The binder covers a broad surface of maleylpyruvate isomerase from Blastococcus, running from the target's N-terminal segment across short helices and loops where aromatic and aliphatic side chains lie among many acidic ones. The binder itself is a 78-residue minibinder with two helices.

Target sequence: MFSWLRRREQDEPEIPGMVTSRRRRRDEQPAGPHPALRSTLHHAVLNDTWLFDITEGGFVDAPGTWGPLDPQDCSAQLLRWFDAGLVELHQDDDPSGEALTDPAVDLDYEAADLPLIPFGEARALLADPGRWTDETPDGFAVPVPTERGRDTPVDRWP

Starting binder sequence: MSREEFVRRTLFKIVHAQRMLARNERNLAINRAEAAESRAAGTATPESERDDEFIDRYFRFFIEKFRRRIRALEALLQ

Structure prediction before any mutation:
């Protein structure tokens, strides 16, 4: 079980937080996206991660210390995967939201069970990372692998 | 954002973090059980044991992450 973790070891950093145990010195000459962009985003897509949480670096245990990924780079990468049919968006409910505190319903559903955001709306949201905040429902959208995404080895994600 | 909306969204984040914590705890237990079964059956290899150790570290990392997040979020509501 967990074969998706074994595939990721081939050319990815280990666990994202382990690579941030020493803060990246500085970006004195990043010619392109952060080297861990793809692996970090793939982990986020596999772990029911809200859009606002991706760019704010809430994926790690120290707020902002991972050195947040550039929102434009996140947008471009997620759009590449979305346009390739590997990722879709689901709207996490903005609960009033007492049903979700019931331990009996914990983990009985996944983000894939939440309402699908229609293709055009999803693409527009992925293209506009300025909307990925925790102040609106837009930021609580969750990228999820499609069936094709789950069947595609990660090294073949564009 | 109103105080009411802030509290509601913070509670929502706590519930999500609790779900993710429980998922990672379950997956850690599954991985450990499968690793122990392989050792008992004599099918474990050095390679499979390295993979099992990496997967164990992965789930432990996220368990600790979500525990810290829950504490931080609860503190915002005090």
């Amino acid at each position: 079980m967990f074969s998706w973790l074994r595939r990721r070891e081939q050319d990815e950093p280990e666990i994202p937080g382990m690579v941030t145990s020493r803060r990246r010195r500085r970006d004195e000459q990043p010619a392109g996206p952060h080297p861990a962009l793809r692996s970090t985003l793939h982990h986020a897509v596999l772990n029911d991660t809200w859009l606002f949480d991706i760019t704010e670096g809430g994926f790690v245990d120290a707020p902002g210390t991972w050195g947040p990924l550039d929102p434009q780079d996140c947008s471009a990468q997620l759009l590449r995967w979305f346009d390739a049919g590997l990722v879709e968006l689901h709207q996490d409910d903005d609960p009033s939201g007492e049903a979700l505190t019931d331990p009996a319903v914990d983990l009985d559903y996944e983000a894939a069970d939440l309402p699908l955001i229609p293709f055009g709306e999803a693409r527009a949201l992925l293209a506009d990372p300025g909307r990925w905040t925790d102040e609106t429902p837009d930021g609580f959208a969750v990228p999820v692998p499609t069936e094709r995404g789950r069947d595609t080895p990660v090294d073949r994600w564009p | 954002m109103s105080r009411e909306e802030f509290v509601r969204r913070t509670l929502f984040k706590i519930v999500h973090a609790q779900r993710m914590l429980a998922r990672n705890e379950r997956n850690l237990a599954i991985n450990r059980a499968e690793a122990a079964e392989s050792r008992a059956a004599g099918t474990a290899t050095p390679e499979s044991e390295r993979d099992d150790e990496f997967i164990d570290r992965y789930f432990r990392f996220f368990i600790e992450k979500f525990r810290r997040r829950i504490r931080a979020l609860e503190a915002l509501l005090q």

Every verdict on binding here, like every structure, comes from prediction rather than measurement. Target residues are always identified as the target's, and all others belong to the binder.

## Variant 1: R57A+F59L

The first replacements are R57A+F59L, and predicted binding worsens relative to the starting design. Both lie on helix 2. R57 forms a salt bridge with target E14, which alanine cannot do, while leucine at 59 still rests against target F2 as phenylalanine does. The lost charge pair is a plausible cause, though the smaller side chain at 59 may contribute.

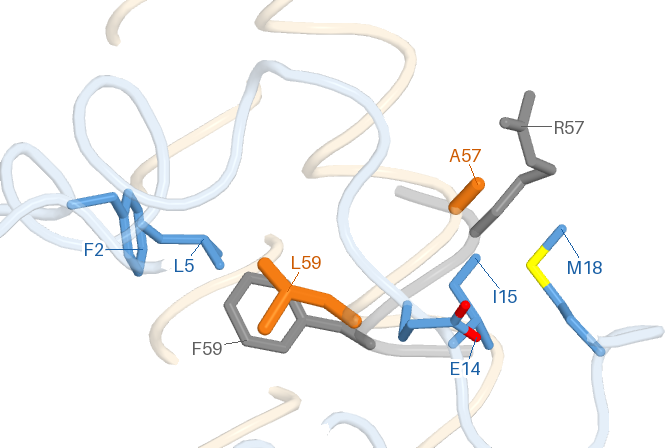
R57A+F59L near target F2 and E14, with old side chains in gray, new ones in orange and target residues in blue. In every panel, a dashed line is a polar contact in that particular model; the text counts only contacts that most of the models share.

## Variant 2: E5S+R19E

The computed result for E5S+R19E is much weaker binding. On helix 1, E5 has no lasting contact, but R19 lies against target L107 and Y109 and hydrogen-bonds to the latter. The variant cannot be placed reliably on the target, so its contacts are unknown. Glutamate is shorter and reverses the charge, probably a poor match for this acidic loop.

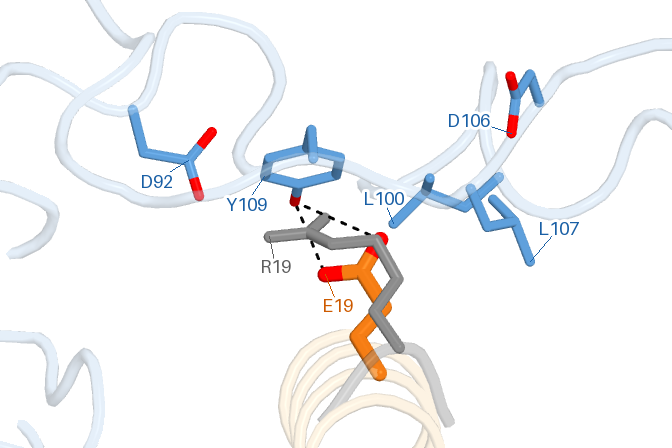
R19E with target D92, D106, L107 and Y109.

## Variant 3: R19L+F61V

R19L+F61V yields a binder predicted to grip the target far less firmly than the starting design. No dependable complex emerges. Leucine cannot reproduce the side-chain hydrogen bond from R19 to target Y109, and valine has less reach than F61, which extends from helix 2 to target I15 and G17. Either loss could matter.

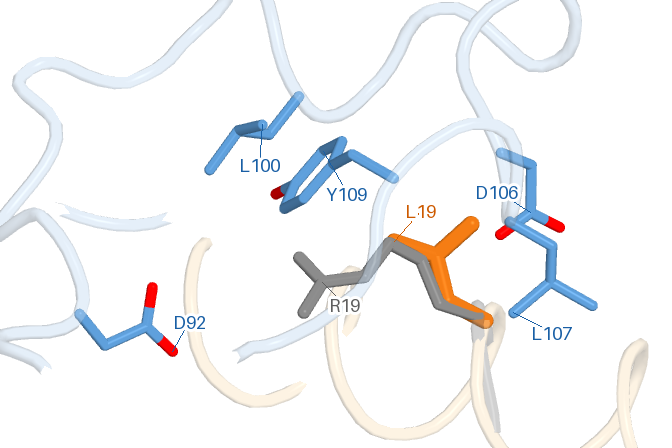
R19L, laid onto the earlier design's pose, beside target L107 and Y109.

## Variant 4: R19I+F62E

Judged against the starting design, the modelled hold of R19I+F62E is far looser. Its position on the target is uncertain. Isoleucine removes the charged, hydrogen-bonding tip at 19, and glutamate puts a charge where F62 of helix 2 meets the ring of target F59. Burying a carboxylate against a nonpolar surface is generally costly.

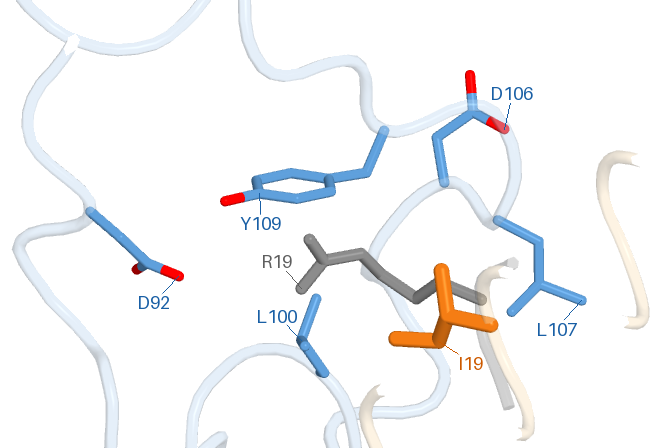
R19I with target L100, L107 and Y109.

## Variant 5: F59I+F61I

There is reason to expect that F59I+F61I makes binding much weaker. The original rings touch the target's N-terminal stretch, F59 at target F2 and F61 at target I15 and G17, whereas the variant has no trustworthy placement. Isoleucine is also hydrophobic, so size or flat shape may matter at one or both sites.

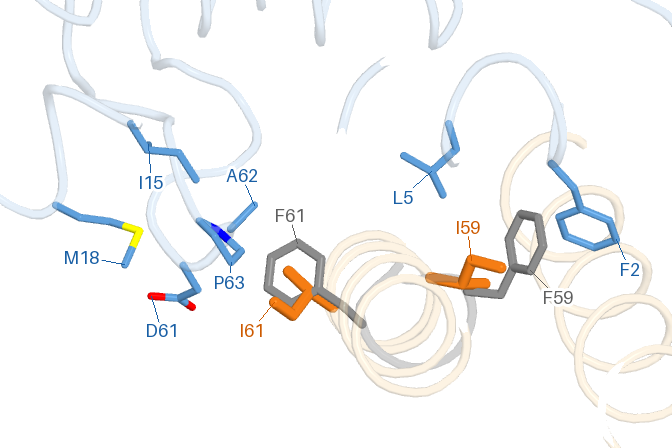
F59I+F61I with target F2, L5, I15 and M18.

## Variant 6: V15R+F54R

The next replacements are V15R+F54R, and predicted binding improves. On helix 1, V15 touches target L100, and the longer arginine reaches target L107 as well. On helix 2, F54 rests on target L5, while R54 hydrogen-bonds to that residue's backbone and lies against target E14 and R8, despite the latter's like charge. Elsewhere, R23 gains a salt bridge to target E110.

Arginine offers both a stem for packing and a polar tip, which may suit these sites, although the credit cannot be divided. Both replacements are carried forward in the best design so far.

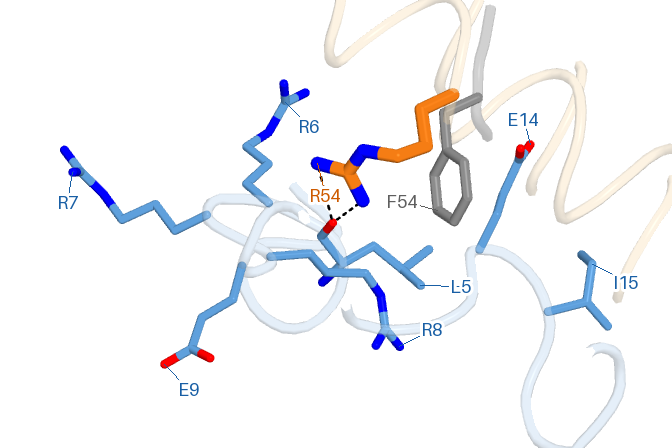
F54R with target L5, R8 and E14.

## Variant 7: R19Y+N31M

For R19Y+N31M, the computation gives much weaker binding than for the best design so far. R19 hydrogen-bonds to both the backbone and side chain of target Y109, and N31, late in helix 1, touches target F2. The variant offers no reliable structure to inspect. Acidic, aliphatic and aromatic substitutes at 19 have all accompanied large losses, which suggests a need for arginine, though none is tested alone.

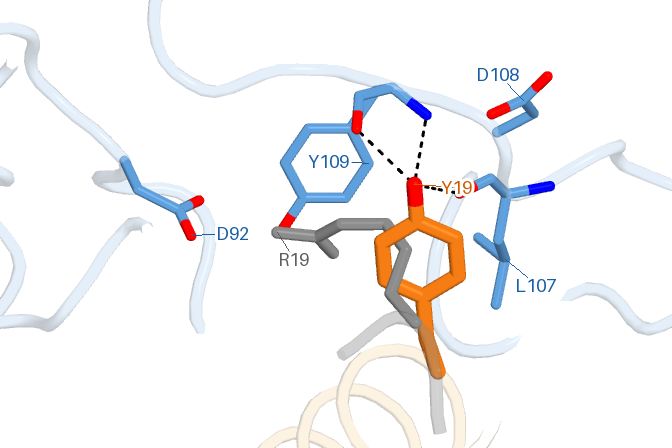
R19Y with target L107, D108 and Y109.

## Variant 8: M20N+R69M

M20N+R69M gives a binder expected to grip far less firmly than the best design so far. M20 on helix 1 lies against target D48, but asparagine only grazes target N47 and D48. Near the end of helix 2, methionine gives up the salt bridge from R69 to target D53 and merely brushes target G58. A new salt bridge between R26 and target D108 apparently does not compensate.

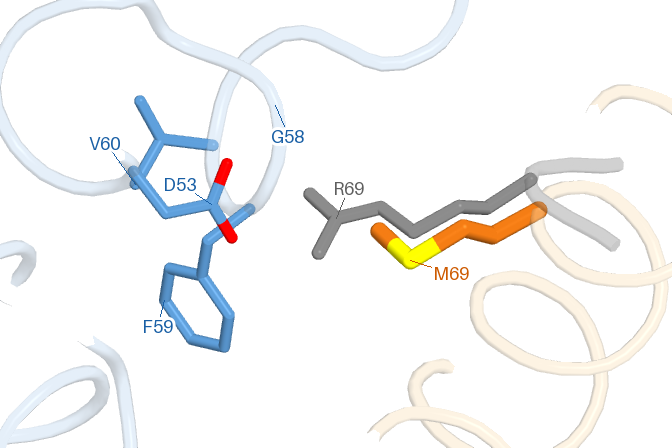
R69M with target D53, G58 and F59.

## Variant 9: K13E+R69G

Beside the best design so far, K13E+R69G has a far looser predicted hold. K13 on helix 1 lies across target W50 and F52 and pairs with target D134, while R69 pairs with target D53. The variant's binding arrangement is unresolved. Glutamate might repel target D134, and glycine both removes a charge partner and tends to destabilize helices.

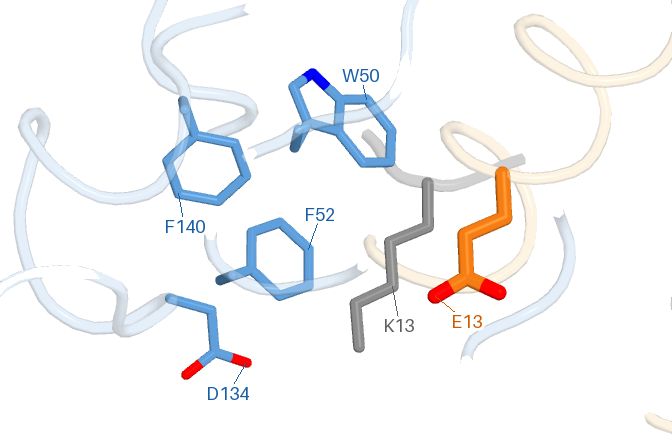
K13E with target W50, F52 and D134.

## Variant 10: N27V+F61R

N27V+F61R can be expected to weaken binding greatly. In the best design so far, N27 on helix 1 touches target F2, and F61 sits against target I15 and M18. The prediction settles on no convincing complex for the variant. Arginine may suit that hydrophobic patch poorly, and the earlier valine and isoleucine variants also fit a preference for phenylalanine at 61.

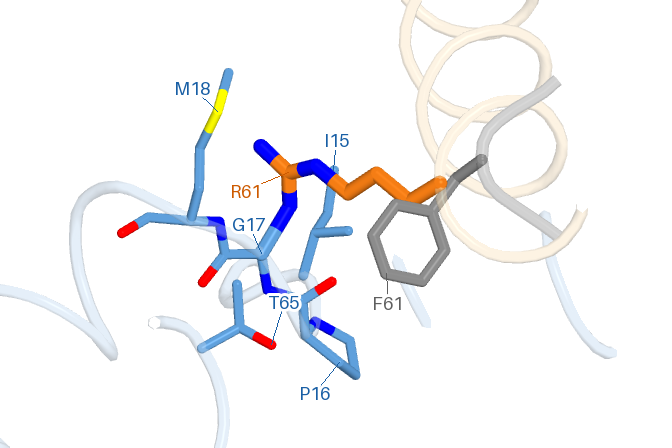
F61R with target I15, P16 and M18.

## Variant 11: N31Q+L73V

With N31Q+L73V, predicted binding worsens sharply. Glutamine touches target F2 just as N31 does, and position 73 on helix 2 makes no sustained contact with either side chain. The contacts do not explain a loss this large. Valine's lower helix propensity is one possibility.

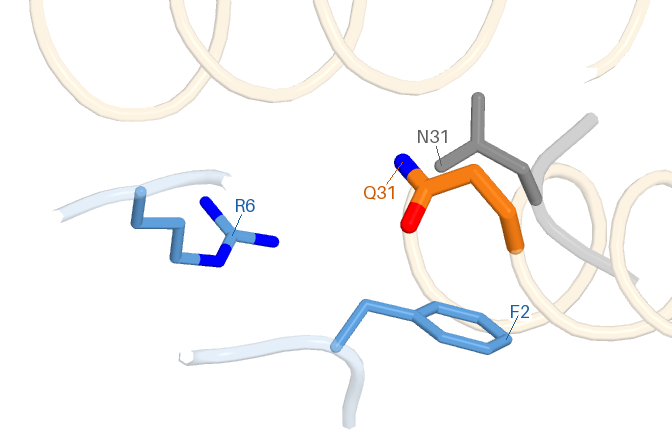
N31Q with target F2 and R6.

## Variant 12: R26L+R69Y

The calculation for R26L+R69Y returns much weaker binding. R26 on helix 1 has no stable partner in the best design so far, and leucine only skims target L107. Tyrosine at 69 finds target V60 but forfeits the salt bridge to target D53. Methionine, glycine and tyrosine all lack the positive charge, a plausible common cause, though each comes with another replacement.

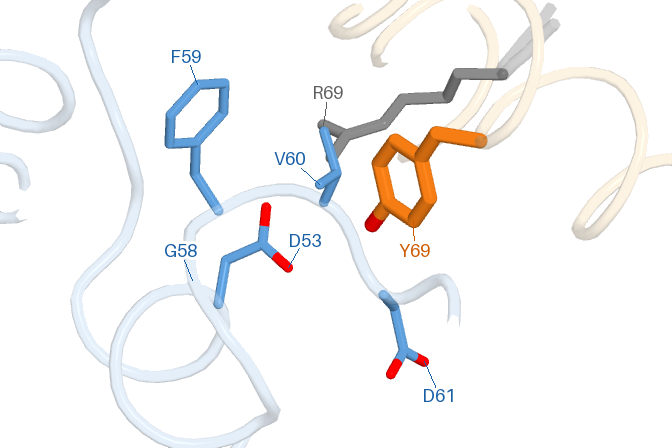
R69Y with target D53, G58 and V60.

## Variant 13: E5R+F12R+N27D

E5R+F12R+N27D yields a binder predicted to grip more firmly than the best design so far. All lie on helix 1. Position 5, previously unengaged, now forms salt bridges with target D134 and E135. R12 keeps phenylalanine's contacts with target W50, L100 and F140 and adds a salt bridge to target D94. D27 touches target F2, as asparagine does.

The binder also shifts: K13 leaves target W50 and F52 for target D53 and E56, and R9 pairs with target E56. Better charge matching is a reasonable explanation, but no single replacement is isolated. All three are carried forward.

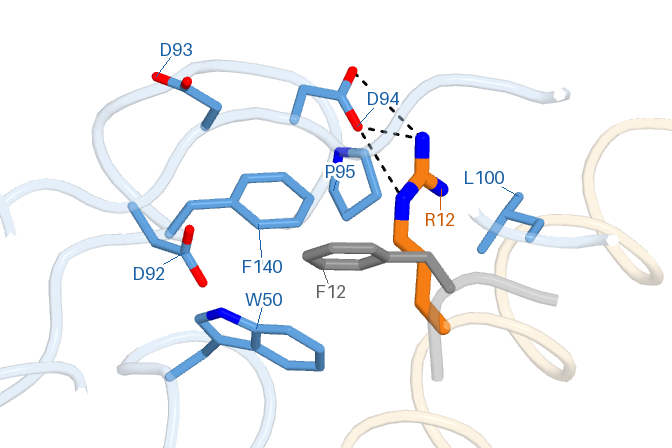
F12R with target W50, D94, L100 and F140.

## Variant 14: R5N+K13Y

Judged against this updated design, the computed hold of R5N+K13Y is looser. Asparagine loses the salt bridges from R5 to target D134 and E135. Tyrosine trades lysine's pairing with target D53 and E56 for packing against target W50, F52 and F140 and a hydrogen bond to target D134. These gains seem insufficient to offset the loss of positive charge.

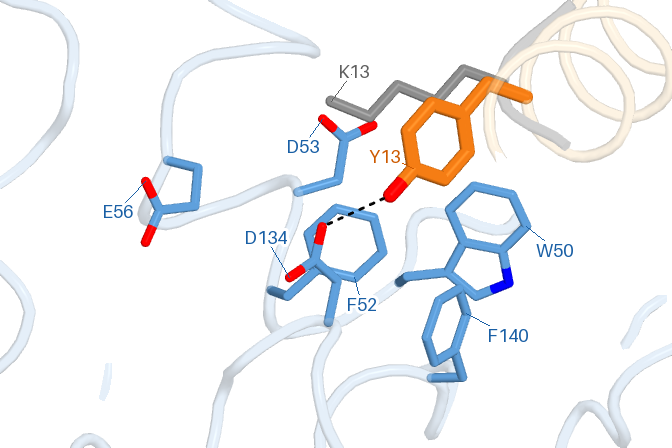
K13Y with target W50, F52, D53, E56 and D134.

## Variant 15: R54H+F62L

There is reason to expect that R54H+F62L leaves binding about the same. R54 now rests against target R7, whereas histidine makes only glancing contact with target L5. Leucine at 62 keeps phenylalanine's contact with target F59 but not with target H43. These positions appear to tolerate some change, and leucine preserves the nonpolar character that F62E removes. Neither replacement is kept.

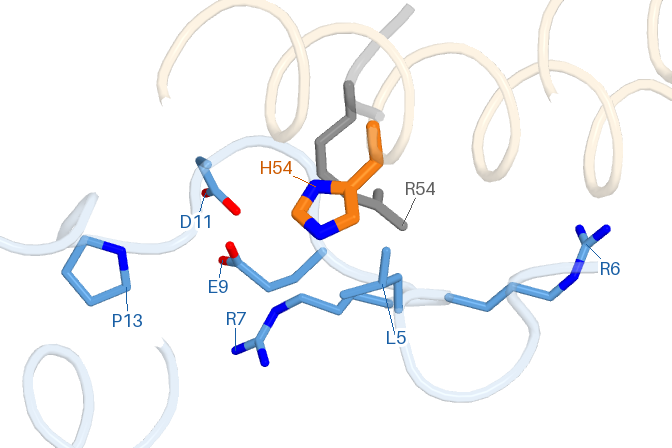
R54H with target L5, R6 and R7.

## Variant 16: K13L+E64W

Here the replacements are K13L+E64W, and predicted binding improves. Leucine surrenders lysine's salt bridges to target D53 and E56 and nestles against target W50, F52, D53 and G57. On helix 2, E64 has no regular partner, but tryptophan lies against target P16, and aromatic rings often pack well on proline.

Added nonpolar contact probably helps, at either site or both. The earlier K13Y also reaches the target's aromatic patch, but comes with the loss of R5, so leucine and tyrosine cannot be ranked directly. K13L and E64W are carried forward.

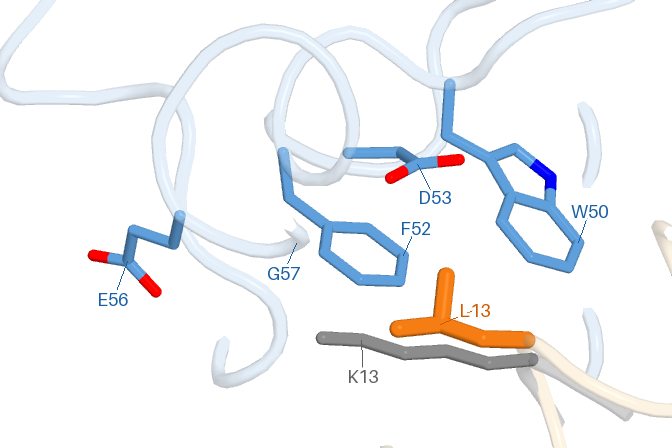
K13L with target W50, F52, D53 and G57.

## Variant 17: M20K+E34N

Computed binding for M20K+E34N is much weaker than for the best design so far. Lysine keeps methionine's contacts with target N47 and D48, adding a hydrogen bond to the former's backbone and a salt bridge to the latter. Late in helix 1, E34 rests on target M1, which asparagine scarcely reaches. Elsewhere, R5, R9 and L11 lose contacts with target E56, F52 and L100, respectively. Those losses, or the cost of stripping water from lysine, may outweigh the new bonds.

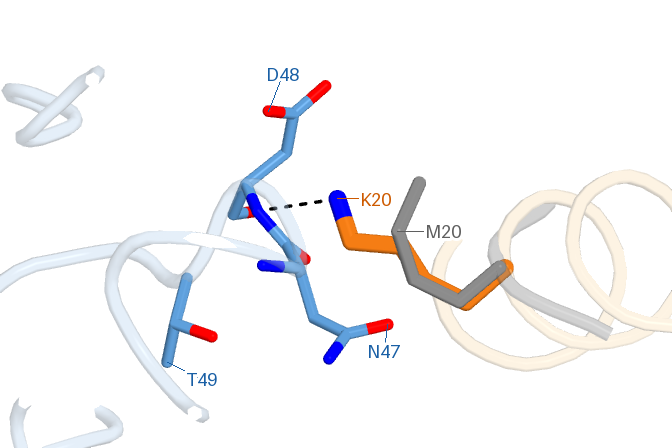
M20K with target N47, D48 and T49.

## The overall design and the target's preferences

The best design overall is variant 16, which carries E5R+F12R+K13L+V15R+N27D+F54R+E64W and is predicted to bind far better than the start, with a confidently modelled interface.

Final binder sequence: MSRERFVRRTLRLIRHAQRMLARNERDLAINRAEAAESRAAGTATPESERDDERIDRYFRFFIWKFRRRIRALEALLQ

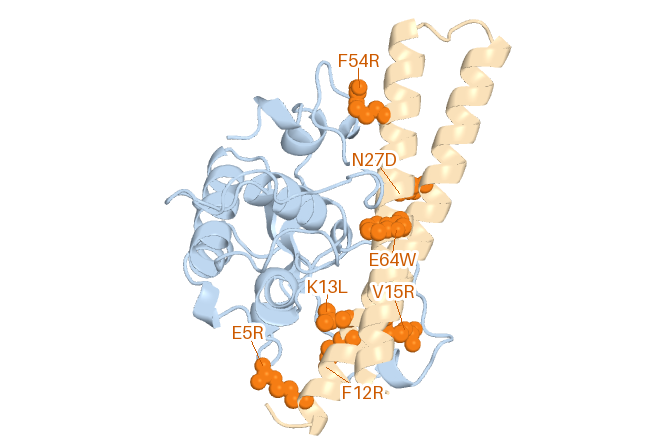
The whole final complex, with the target in pale blue, the binder in pale orange and side chains that differ from the start as orange spheres.

Because replacements always come in groups, the preferences at single positions are inferences. On helix 1, the predictions favor arginines facing the target's acidic loops: R5 at target D134 and E135, R12 at target D94 and W50, R15 at target L100 and L107, and especially R19 at target Y109. Among them sit nonpolar side chains, L13 against target W50 and F52 and M20 against target N47 and D48.

On helix 2, the predictions favor aromatic rings toward the target's N-terminal stretch, with F59 at target F2 and F61 and W64 at target P16, together with R69 to pair with target D53. Positions 54 and 62 look more forgiving, provided 62 stays hydrophobic. The changes to avoid, on these predictions, are removing arginine at 5, 19 or 69, introducing acids at 13 or 19, giving up the rings at 59 and 61, and making position 20 polar, even when that adds a salt bridge.